Mutating a minibinder against a Haloferacaceae metal-binding protein

The target is a metal-binding protein from Haloferacaceae, or possibly one domain of it: MKKNELVHYHALLKQVSTDFVERGIVTREEFAEYEELGISPVALRASRDQHEEAVLLLSEILSVAAGREAEERASEEPTAGESPSTDEHALTTW

The starting binder is: SNESKKRVFLALLKFGKNLMKLVAASGTPLSISLIRELVSALYKVLKEFKEENPGEEEEEEEAEEIMKSLIKAAAVANQ

Folding the sequences together gives this model.
Amino acid sequence: MKKNELVHYHALLKQVSTDFVERGIVTREEFAEYEELGISPVALRASRDQHEEAVLLLSEILSVAAGREAEERASEEPTAGESPSTDEHALTTW
Amino acid sequence: SNESKKRVFLALLKFGKNLMKLVAASGTPLSISLIRELVSALYKVLKEFKEENPGEEEEEEEAEEIMKSLIKAAAVANQ
Repeated sequence: MKKNELVHYHALLKQVSTDFVERGIVTREEFAEYEELGISPVALRASRDQHEEAVLLLSEILSVAAGREAEERASEEPTAGESPSTDEHALTTW
Repeated sequence: SNESKKRVFLALLKFGKNLMKLVAASGTPLSISLIRELVSALYKVLKEFKEENPGEEEEEEEAEEIMKSLIKAAAVANQ
């Protein structure tokens, strides 16, 4: 994959990630893992491989966070069945 | 390089699958313009993936369903 394509995907995924941080979907700790790479999408000196690494890391962070938030949102119509002492006979319709 | 394109495609696909679960559960968490950029990016990566990996039909179908669903979600959010 060419560097300019990876730069574009890196910038796009970073923008998605910052929106998710604002909404509380991505934690500050998870985003700090990305920031520790020290690779900015606008850093012209960063290599193709560095941008690829950032794209792969951001994709994983976003995937995990979206999956976690989806599970939380699916359970926001809570039944008493979500507590630790909940009977496993809880409804299966959701 | 081929391995790189496959890794990026599969990573974006994994994110896209979970994003669609989130959209189904609570609606889109992203602006319409950002959803359109994601769909465009996934489409480009899918096109390159198809050219280099013609036997990966399951992943192609998943990506196409994700793009259709994100487009639909963007249309609803554009109210």

All structures and binding effects here are computed, not measured.

Problem. After the mutation L38D in its second helix, does the binder hold the target more or less avidly?

Solution. Far less avidly, by prediction. Binder L38 rests against target L12 and V16, whereas aspartate only grazes V16, and the binder's loop loses contacts with target V16, F20 and R23. A short, charged side chain probably suits this hydrophobic patch poorly. The starting design remains the parent, the best design so far and the basis of the next variant.

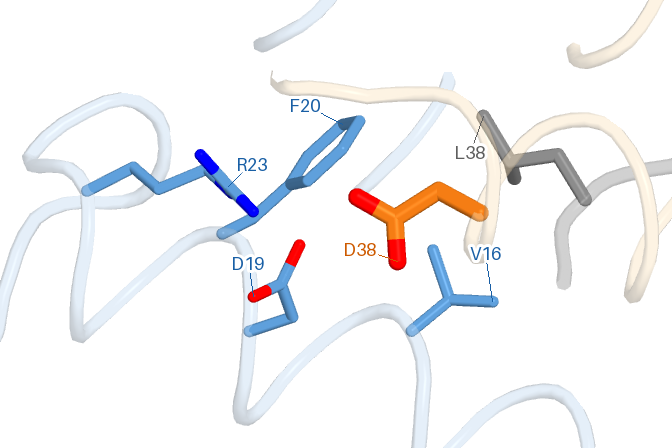
Binder L38D near target V16, D19, F20 and R23, with the old binder laid onto the new pose, the old side chain gray, the new one orange and target residues blue. In every panel, a dashed line is a polar contact in that particular model; the text counts only contacts that most of the models share.

Problem. Would S26A in the first helix and L30I in the loop make the binder bind any differently from the parent?

Solution. Yes, it is predicted to bind more strongly. Binder position 26 still meets target R73, and position 30 still covers target V16 and F20. Alanine may stabilize the helix, or isoleucine may fit better, but the contacts single out neither. Both mutations are carried forward.

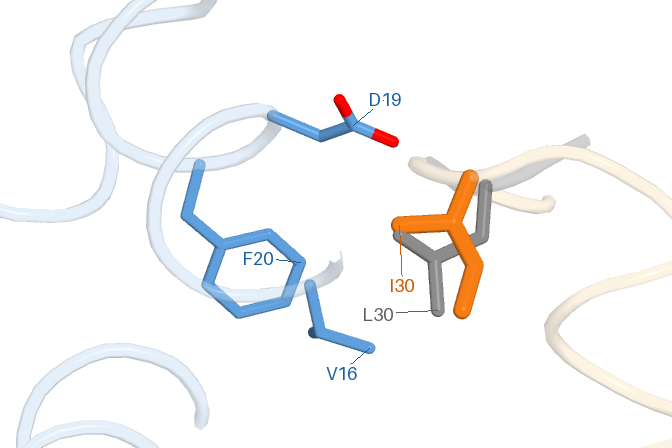
Binder L30I beside target V16, D19 and F20.

Problem. Does A41V, in the binder's second helix, strengthen binding?

Solution. Yes, modelled binding strengthens. Alanine touches target Y9, while valine reaches L12 as well, plausibly filling more of that nonpolar surface. Nearby, binder E37 gains a hydrogen bond to target H8, though binder L38 and V45 lose some packing. This variant becomes the parent.

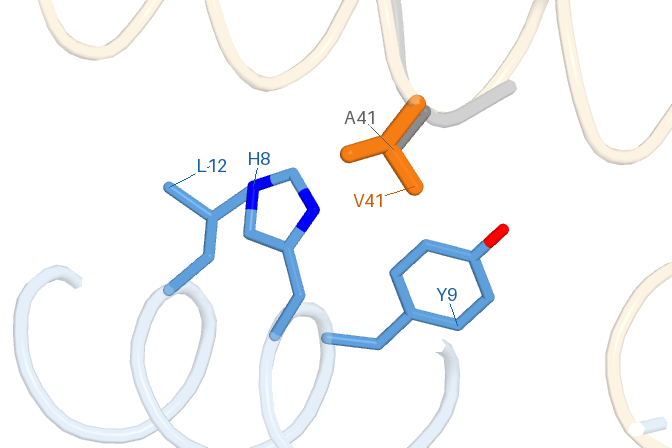
Binder A41V beside target H8, Y9 and L12.

Problem. With K14R, M20L and T28P, is the binder's grip tighter or looser?

Solution. Apparently neither; predicted binding looks unchanged. Arginine keeps a backbone hydrogen bond with target S63 but loses lysine's salt bridge to target E60. Before and after, binder position 20 has no steady partner and position 28 only skims target R23. The parent stays.

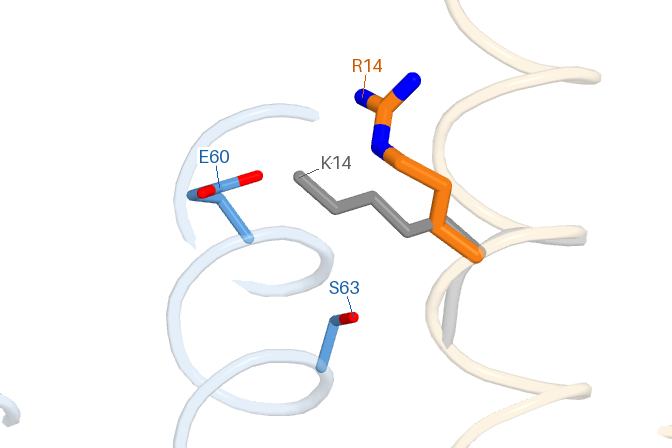
Binder K14R beside target E60 and S63.

Problem. Would a binder carrying K21W, A25W and L38D differ from the parent in affinity?

Solution. Yes, its computed affinity is much lower. Binder W21 remains peripheral, while W25 spreads over target A70, R73, A74 and T79, where alanine made little contact. Binder D38 trades target L12 for Y9 and a hydrogen bond to H8, and the pose shifts. L38D is the likely culprit, given its effect alone, although the tryptophans may contribute. None is kept.

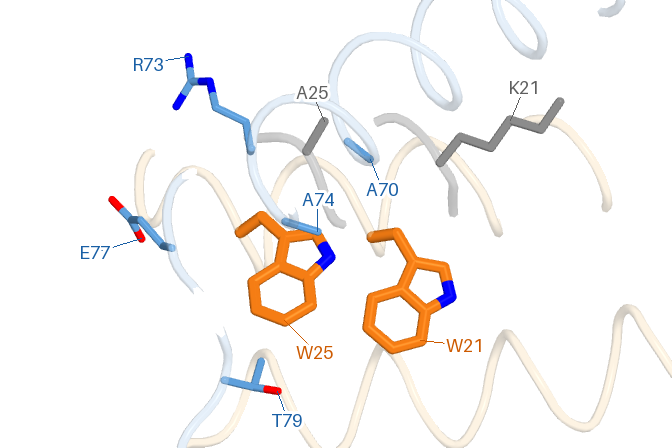
Binder A25W and K21W near target A70, R73, A74, E77 and T79, with the old binder laid onto the new pose.

Problem. Does pairing K14R with E51K tighten the binder's hold?

Solution. No, predicted binding stays about the same. Arginine again lacks the salt bridge to target E60, and binder position 51 makes no lasting contact with either side chain. Binder E48 no longer sits near the like charge of target E5, to no evident benefit. The parent is retained.

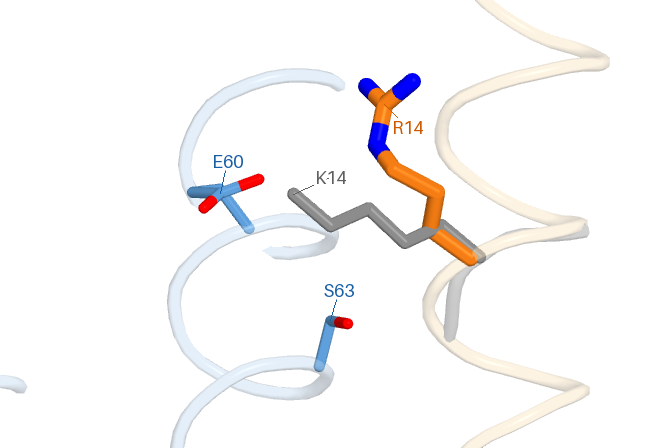
Binder K14R with target E60 and S63.

Problem. After K5V, K14R and L46K, does the binder bind more or less avidly?

Solution. More avidly, the prediction suggests. Binder V5 lies against target M1 as lysine did, R14 this time keeps the salt bridge to target E60, and position 46 stays off the interface. Elsewhere, binder R7 pairs with target E52, and binder L38 and V45 regain target V16 and M1 respectively. The helices may seat better, but no single mutation can take the credit. All three join the parent.

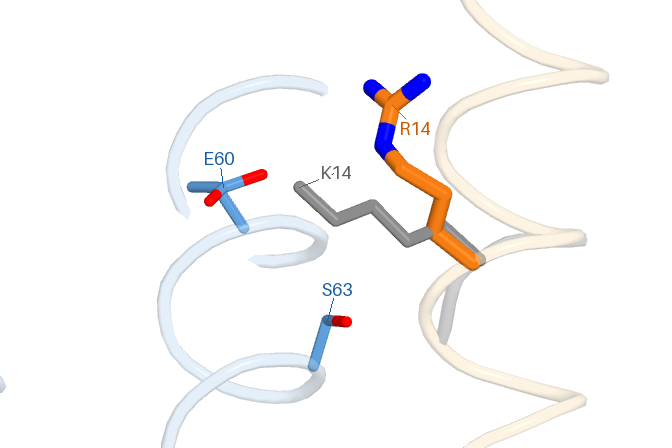
Binder K14R near target E60 and S63.

Problem. Would L22V, in the first helix, change how well the binder binds?

Solution. No, modelled binding is essentially the same. Valine meets target A66, E69 and A70 just as leucine does, so a smaller hydrophobic residue seems sufficient. The parent keeps L22.

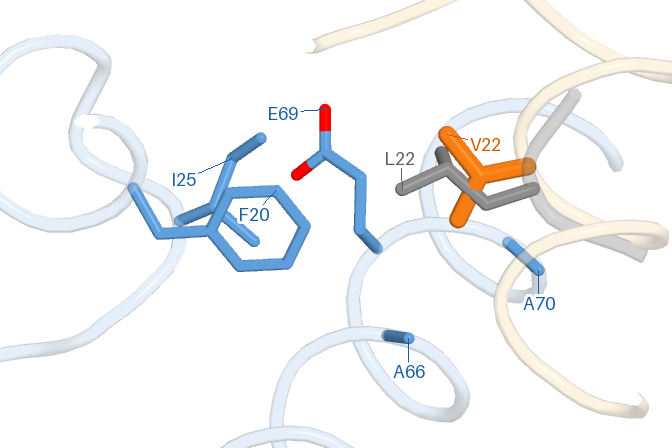
Binder L22V among target F20, I25, A66, E69 and A70.

Problem. Do the binder mutations R14I, L22V and V41E strengthen binding?

Solution. No, predicted binding gets far weaker. Binder I14 gives up the bonds to target E60 and S63 and touches W94 instead, while binder V22 keeps leucine's partners. Binder E41 hydrogen-bonds to target H8 but brings a charge against Y9 and L12, where valine sat. Burying that charge may be costly, though its effect cannot be separated from that of R14I. The variant is dropped.

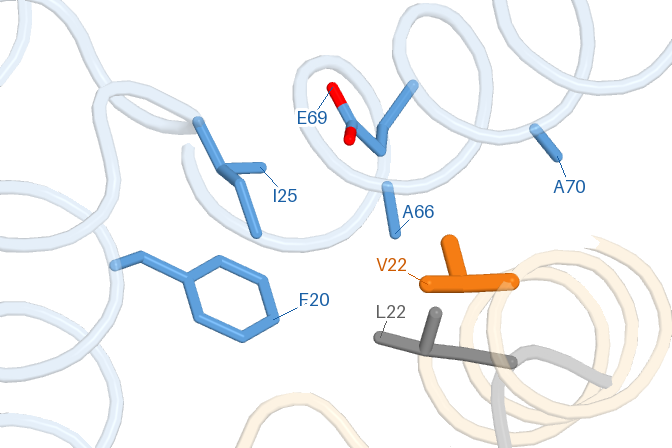
Binder L22V with target F20, I25, A66, E69 and A70.

Problem. With R7E, R14Q and N18Q in its first helix, is the binder more or less avid?

Solution. Neither, it seems, as computed binding holds level. The salt bridges to target E52 and E60 disappear, and binder E7 now faces the like charge of E52. Binder Q18 still touches target S63, but without asparagine's hydrogen bonds. These polar links may add little, perhaps because water competes for them. The parent stands.

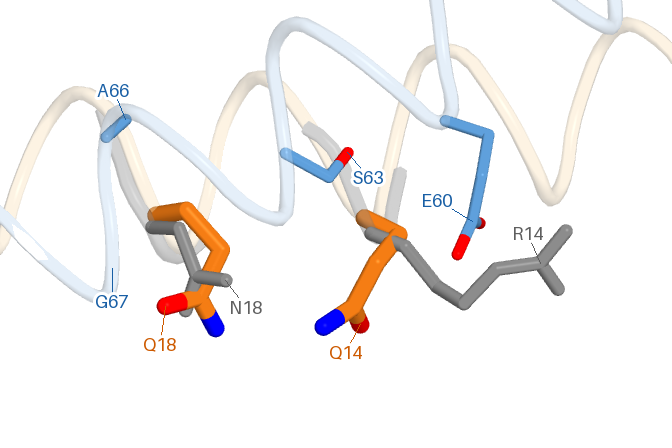
Binder N18Q and R14Q beside target E60, S63, A66 and G67.

Problem. Would R14K alone leave the binder binding any differently?

Solution. No, essentially no differently in the model. Lysine makes the same salt bridge to target E60 and backbone hydrogen bond with S63. This suggests that the earlier gain owes more to K5V, L46K or both than to K14R. The parent retains R14.

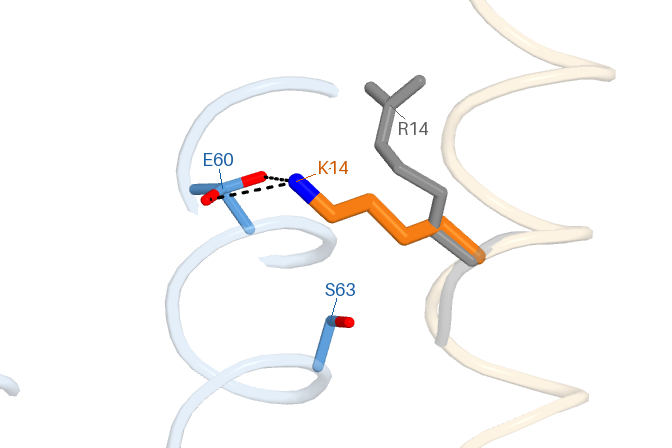
Binder R14K beside target E60 and S63.

Problem. Do A25V and K44S give the binder a firmer hold?

Solution. No, its expected affinity is about the same. Valine settles against target A70 and R73, which alanine hardly reaches, while binder position 44 remains marginal, near target Y9. The added contact may be unimportant, or offset as binder R7 and L38 lose target E52 and V16 respectively. Neither mutation is kept.

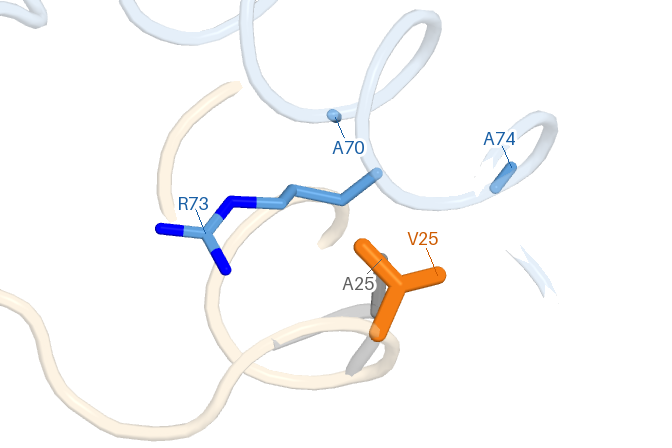
Binder A25V beside target A70, R73 and A74.

Problem. After E37M in the second helix, does the binder bind more or less tightly?

Solution. Apparently neither, by prediction. Methionine leans on target L12 as glutamate does, so the more hydrophobic side chain finds no new partner. The parent is unchanged.

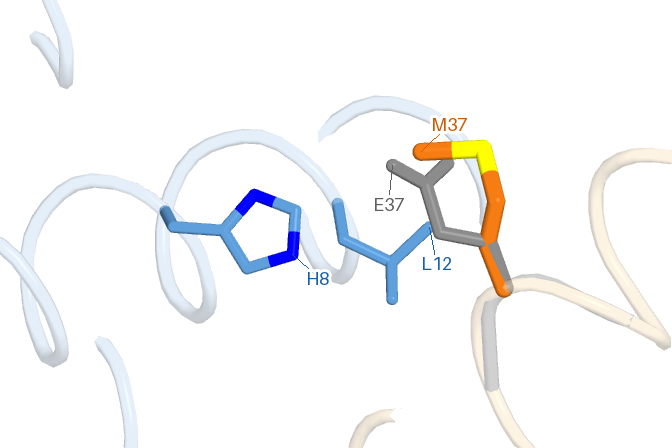
Binder E37M beside target H8 and L12.

Problem. Would V8Y, L34I and V41R alter the binder's affinity?

Solution. Yes, it is predicted to bind far more weakly. Binder Y8 keeps target M1 and V55 and adds L6, L56 and a hydrogen bond to E52. Binder I34 stays on target Q15, but binder R41 leaves target Y9 and L12 to hydrogen-bond with H8. A charge at position 41 is again a suspect, though the bulky tyrosine could also be responsible. The variant is set aside.

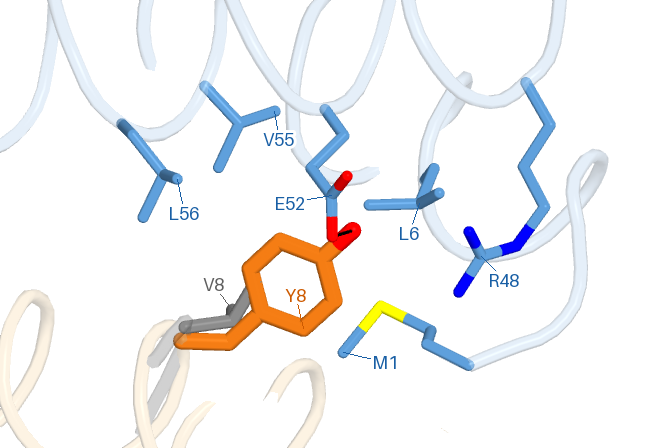
Binder V8Y among target M1, L6, R48, E52, V55 and L56.

Problem. Does combining F15D, L22F and V45I in the binder strengthen binding?

Solution. No, modelled binding weakens greatly. Binder F15 nestles among target L13, L62 and S63, whereas aspartate abandons the leucines and hydrogen-bonds to target S59 and the S63 backbone. Binder F22 exchanges target A66 and A70 for I25, and binder I45 loses target Y9. Removing the aromatic ring from a hydrophobic site is a plausible cause, but it is not tested alone. The parent stays.

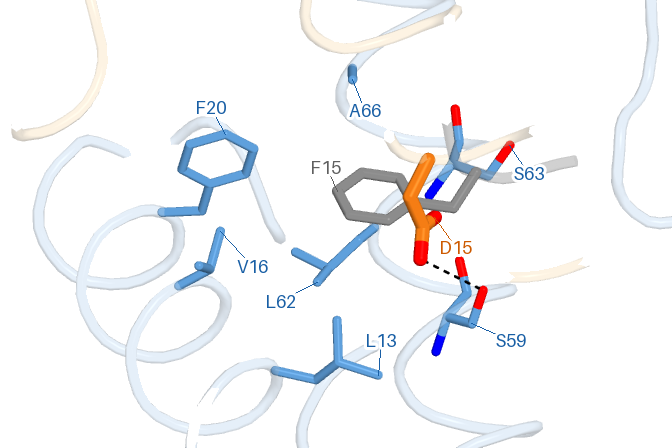
Binder F15D among target L13, V16, F20, S59, L62, S63 and A66.

Problem. After R14S, does the binder hold the target more or less avidly?

Solution. Seemingly neither; computed binding is much the same. Serine hydrogen-bonds to target S63 but cannot form the salt bridge to E60, further evidence that this bridge is dispensable. R14 remains in the parent.

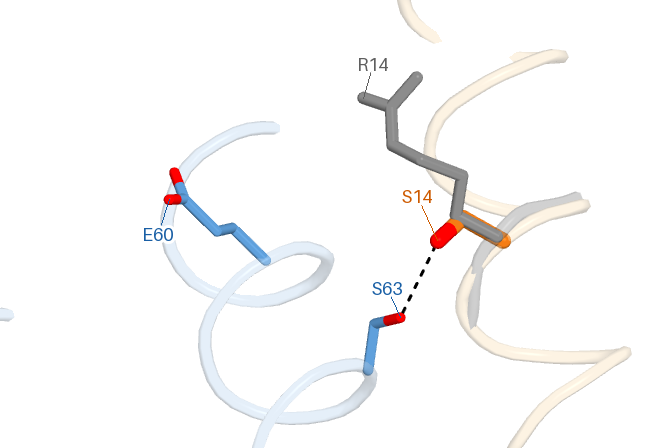
Binder R14S beside target E60 and S63.

Problem. Would the binder mutation N18Q by itself make any difference to binding?

Solution. No, essentially none is predicted. Glutamine loses asparagine's hydrogen bonds to target S63 while lying along S63, A66 and G67. Covering these small residues may be enough. The parent keeps N18.

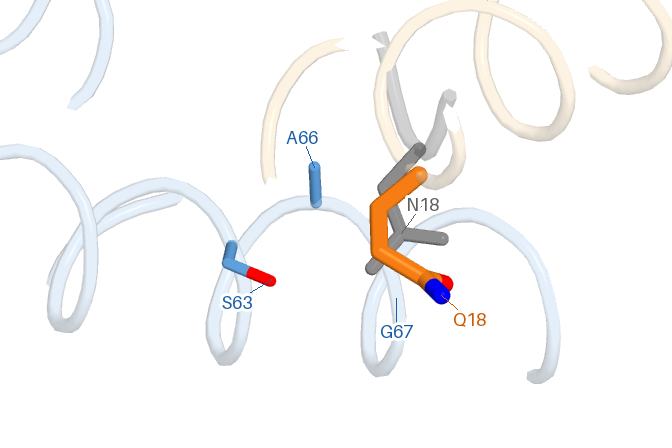
Binder N18Q beside target S63, A66 and G67.

Problem. Does V41A strengthen the binder's attachment?

Solution. No, predicted binding stays about level. Alanine keeps target Y9 and loses L12. The contacts do not explain why A41V helps earlier while its reversal costs so little here; perhaps the intervening mutations make that packing less necessary. V41 stays.

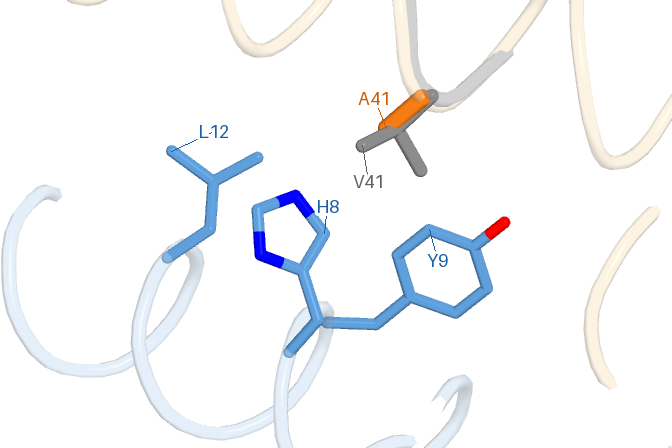
Binder V41A beside target H8, Y9 and L12.

Problem. With V8I, A25E and V45L, does the binder bind more or less avidly?

Solution. Apparently neither, according to the model. Binder I8 adds target L56, binder E25 reaches target A74, and binder K44 forms a salt bridge with target E5. However, binder L45 loses target M1, and binder L38 slips off target L12 and V16. The gains and losses may cancel, and the parent is kept.

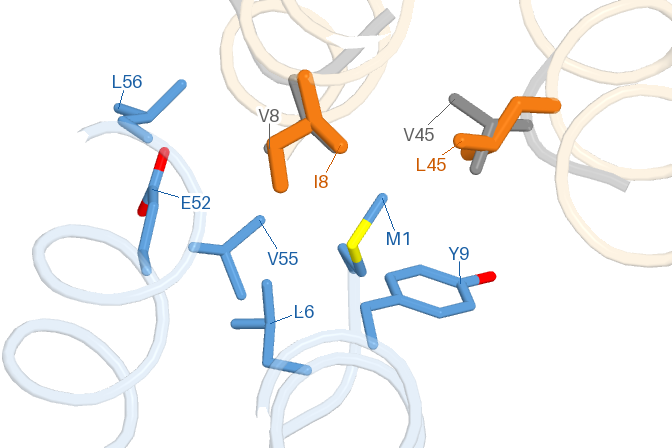
Binder V8I and V45L among target M1, L6, Y9, E52, V55 and L56.

The best design overall carries K5V, K14R, S26A, L30I, A41V and L46K. It is predicted to bind far better than the starting binder, through a confidently modelled interface. Its sequence is: SNESVKRVFLALLRFGKNLMKLVAAAGTPISISLIRELVSVLYKVKKEFKEENPGEEEEEEEAEEIMKSLIKAAAVANQ

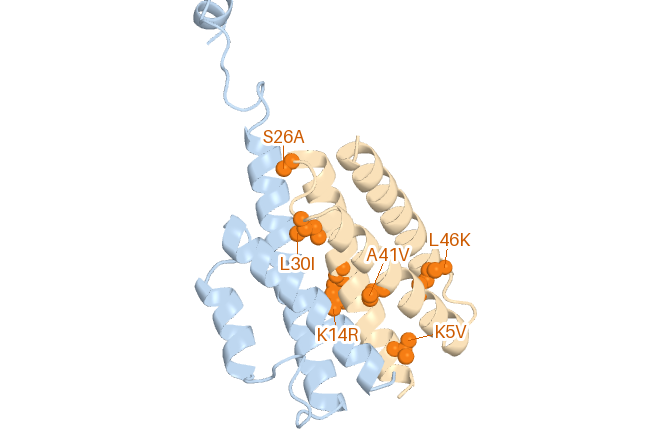
The final complex, with the target pale blue, the binder pale orange and the side chains that differ from the start as orange spheres.

Against this target, the predictions favor a hydrophobic face built from two helices and their connecting loop. Its core appears to be binder L38 on target L12 and V16, probably together with the aromatic binder F15 on target L13 and L62. Around these, modest nonpolar side chains suit the binder: isoleucine at 30 for target V16 and F20, valine or alanine at 41 for target Y9, leucine or valine at 22 for target A66 and A70, and valines at 5, 8 and 45 around target M1.

The binder's polar positions 7, 14 and 18 accept other polar residues with little predicted change, even when salt bridges or hydrogen bonds vanish. The predictions disfavor charge within the hydrophobic face, most clearly aspartate at 38 and, on the evidence of combined mutations only, aspartate at 15 and glutamate or arginine at 41. In those variants, neither new hydrogen bonds nor larger aromatic residues elsewhere rescue the predicted binding.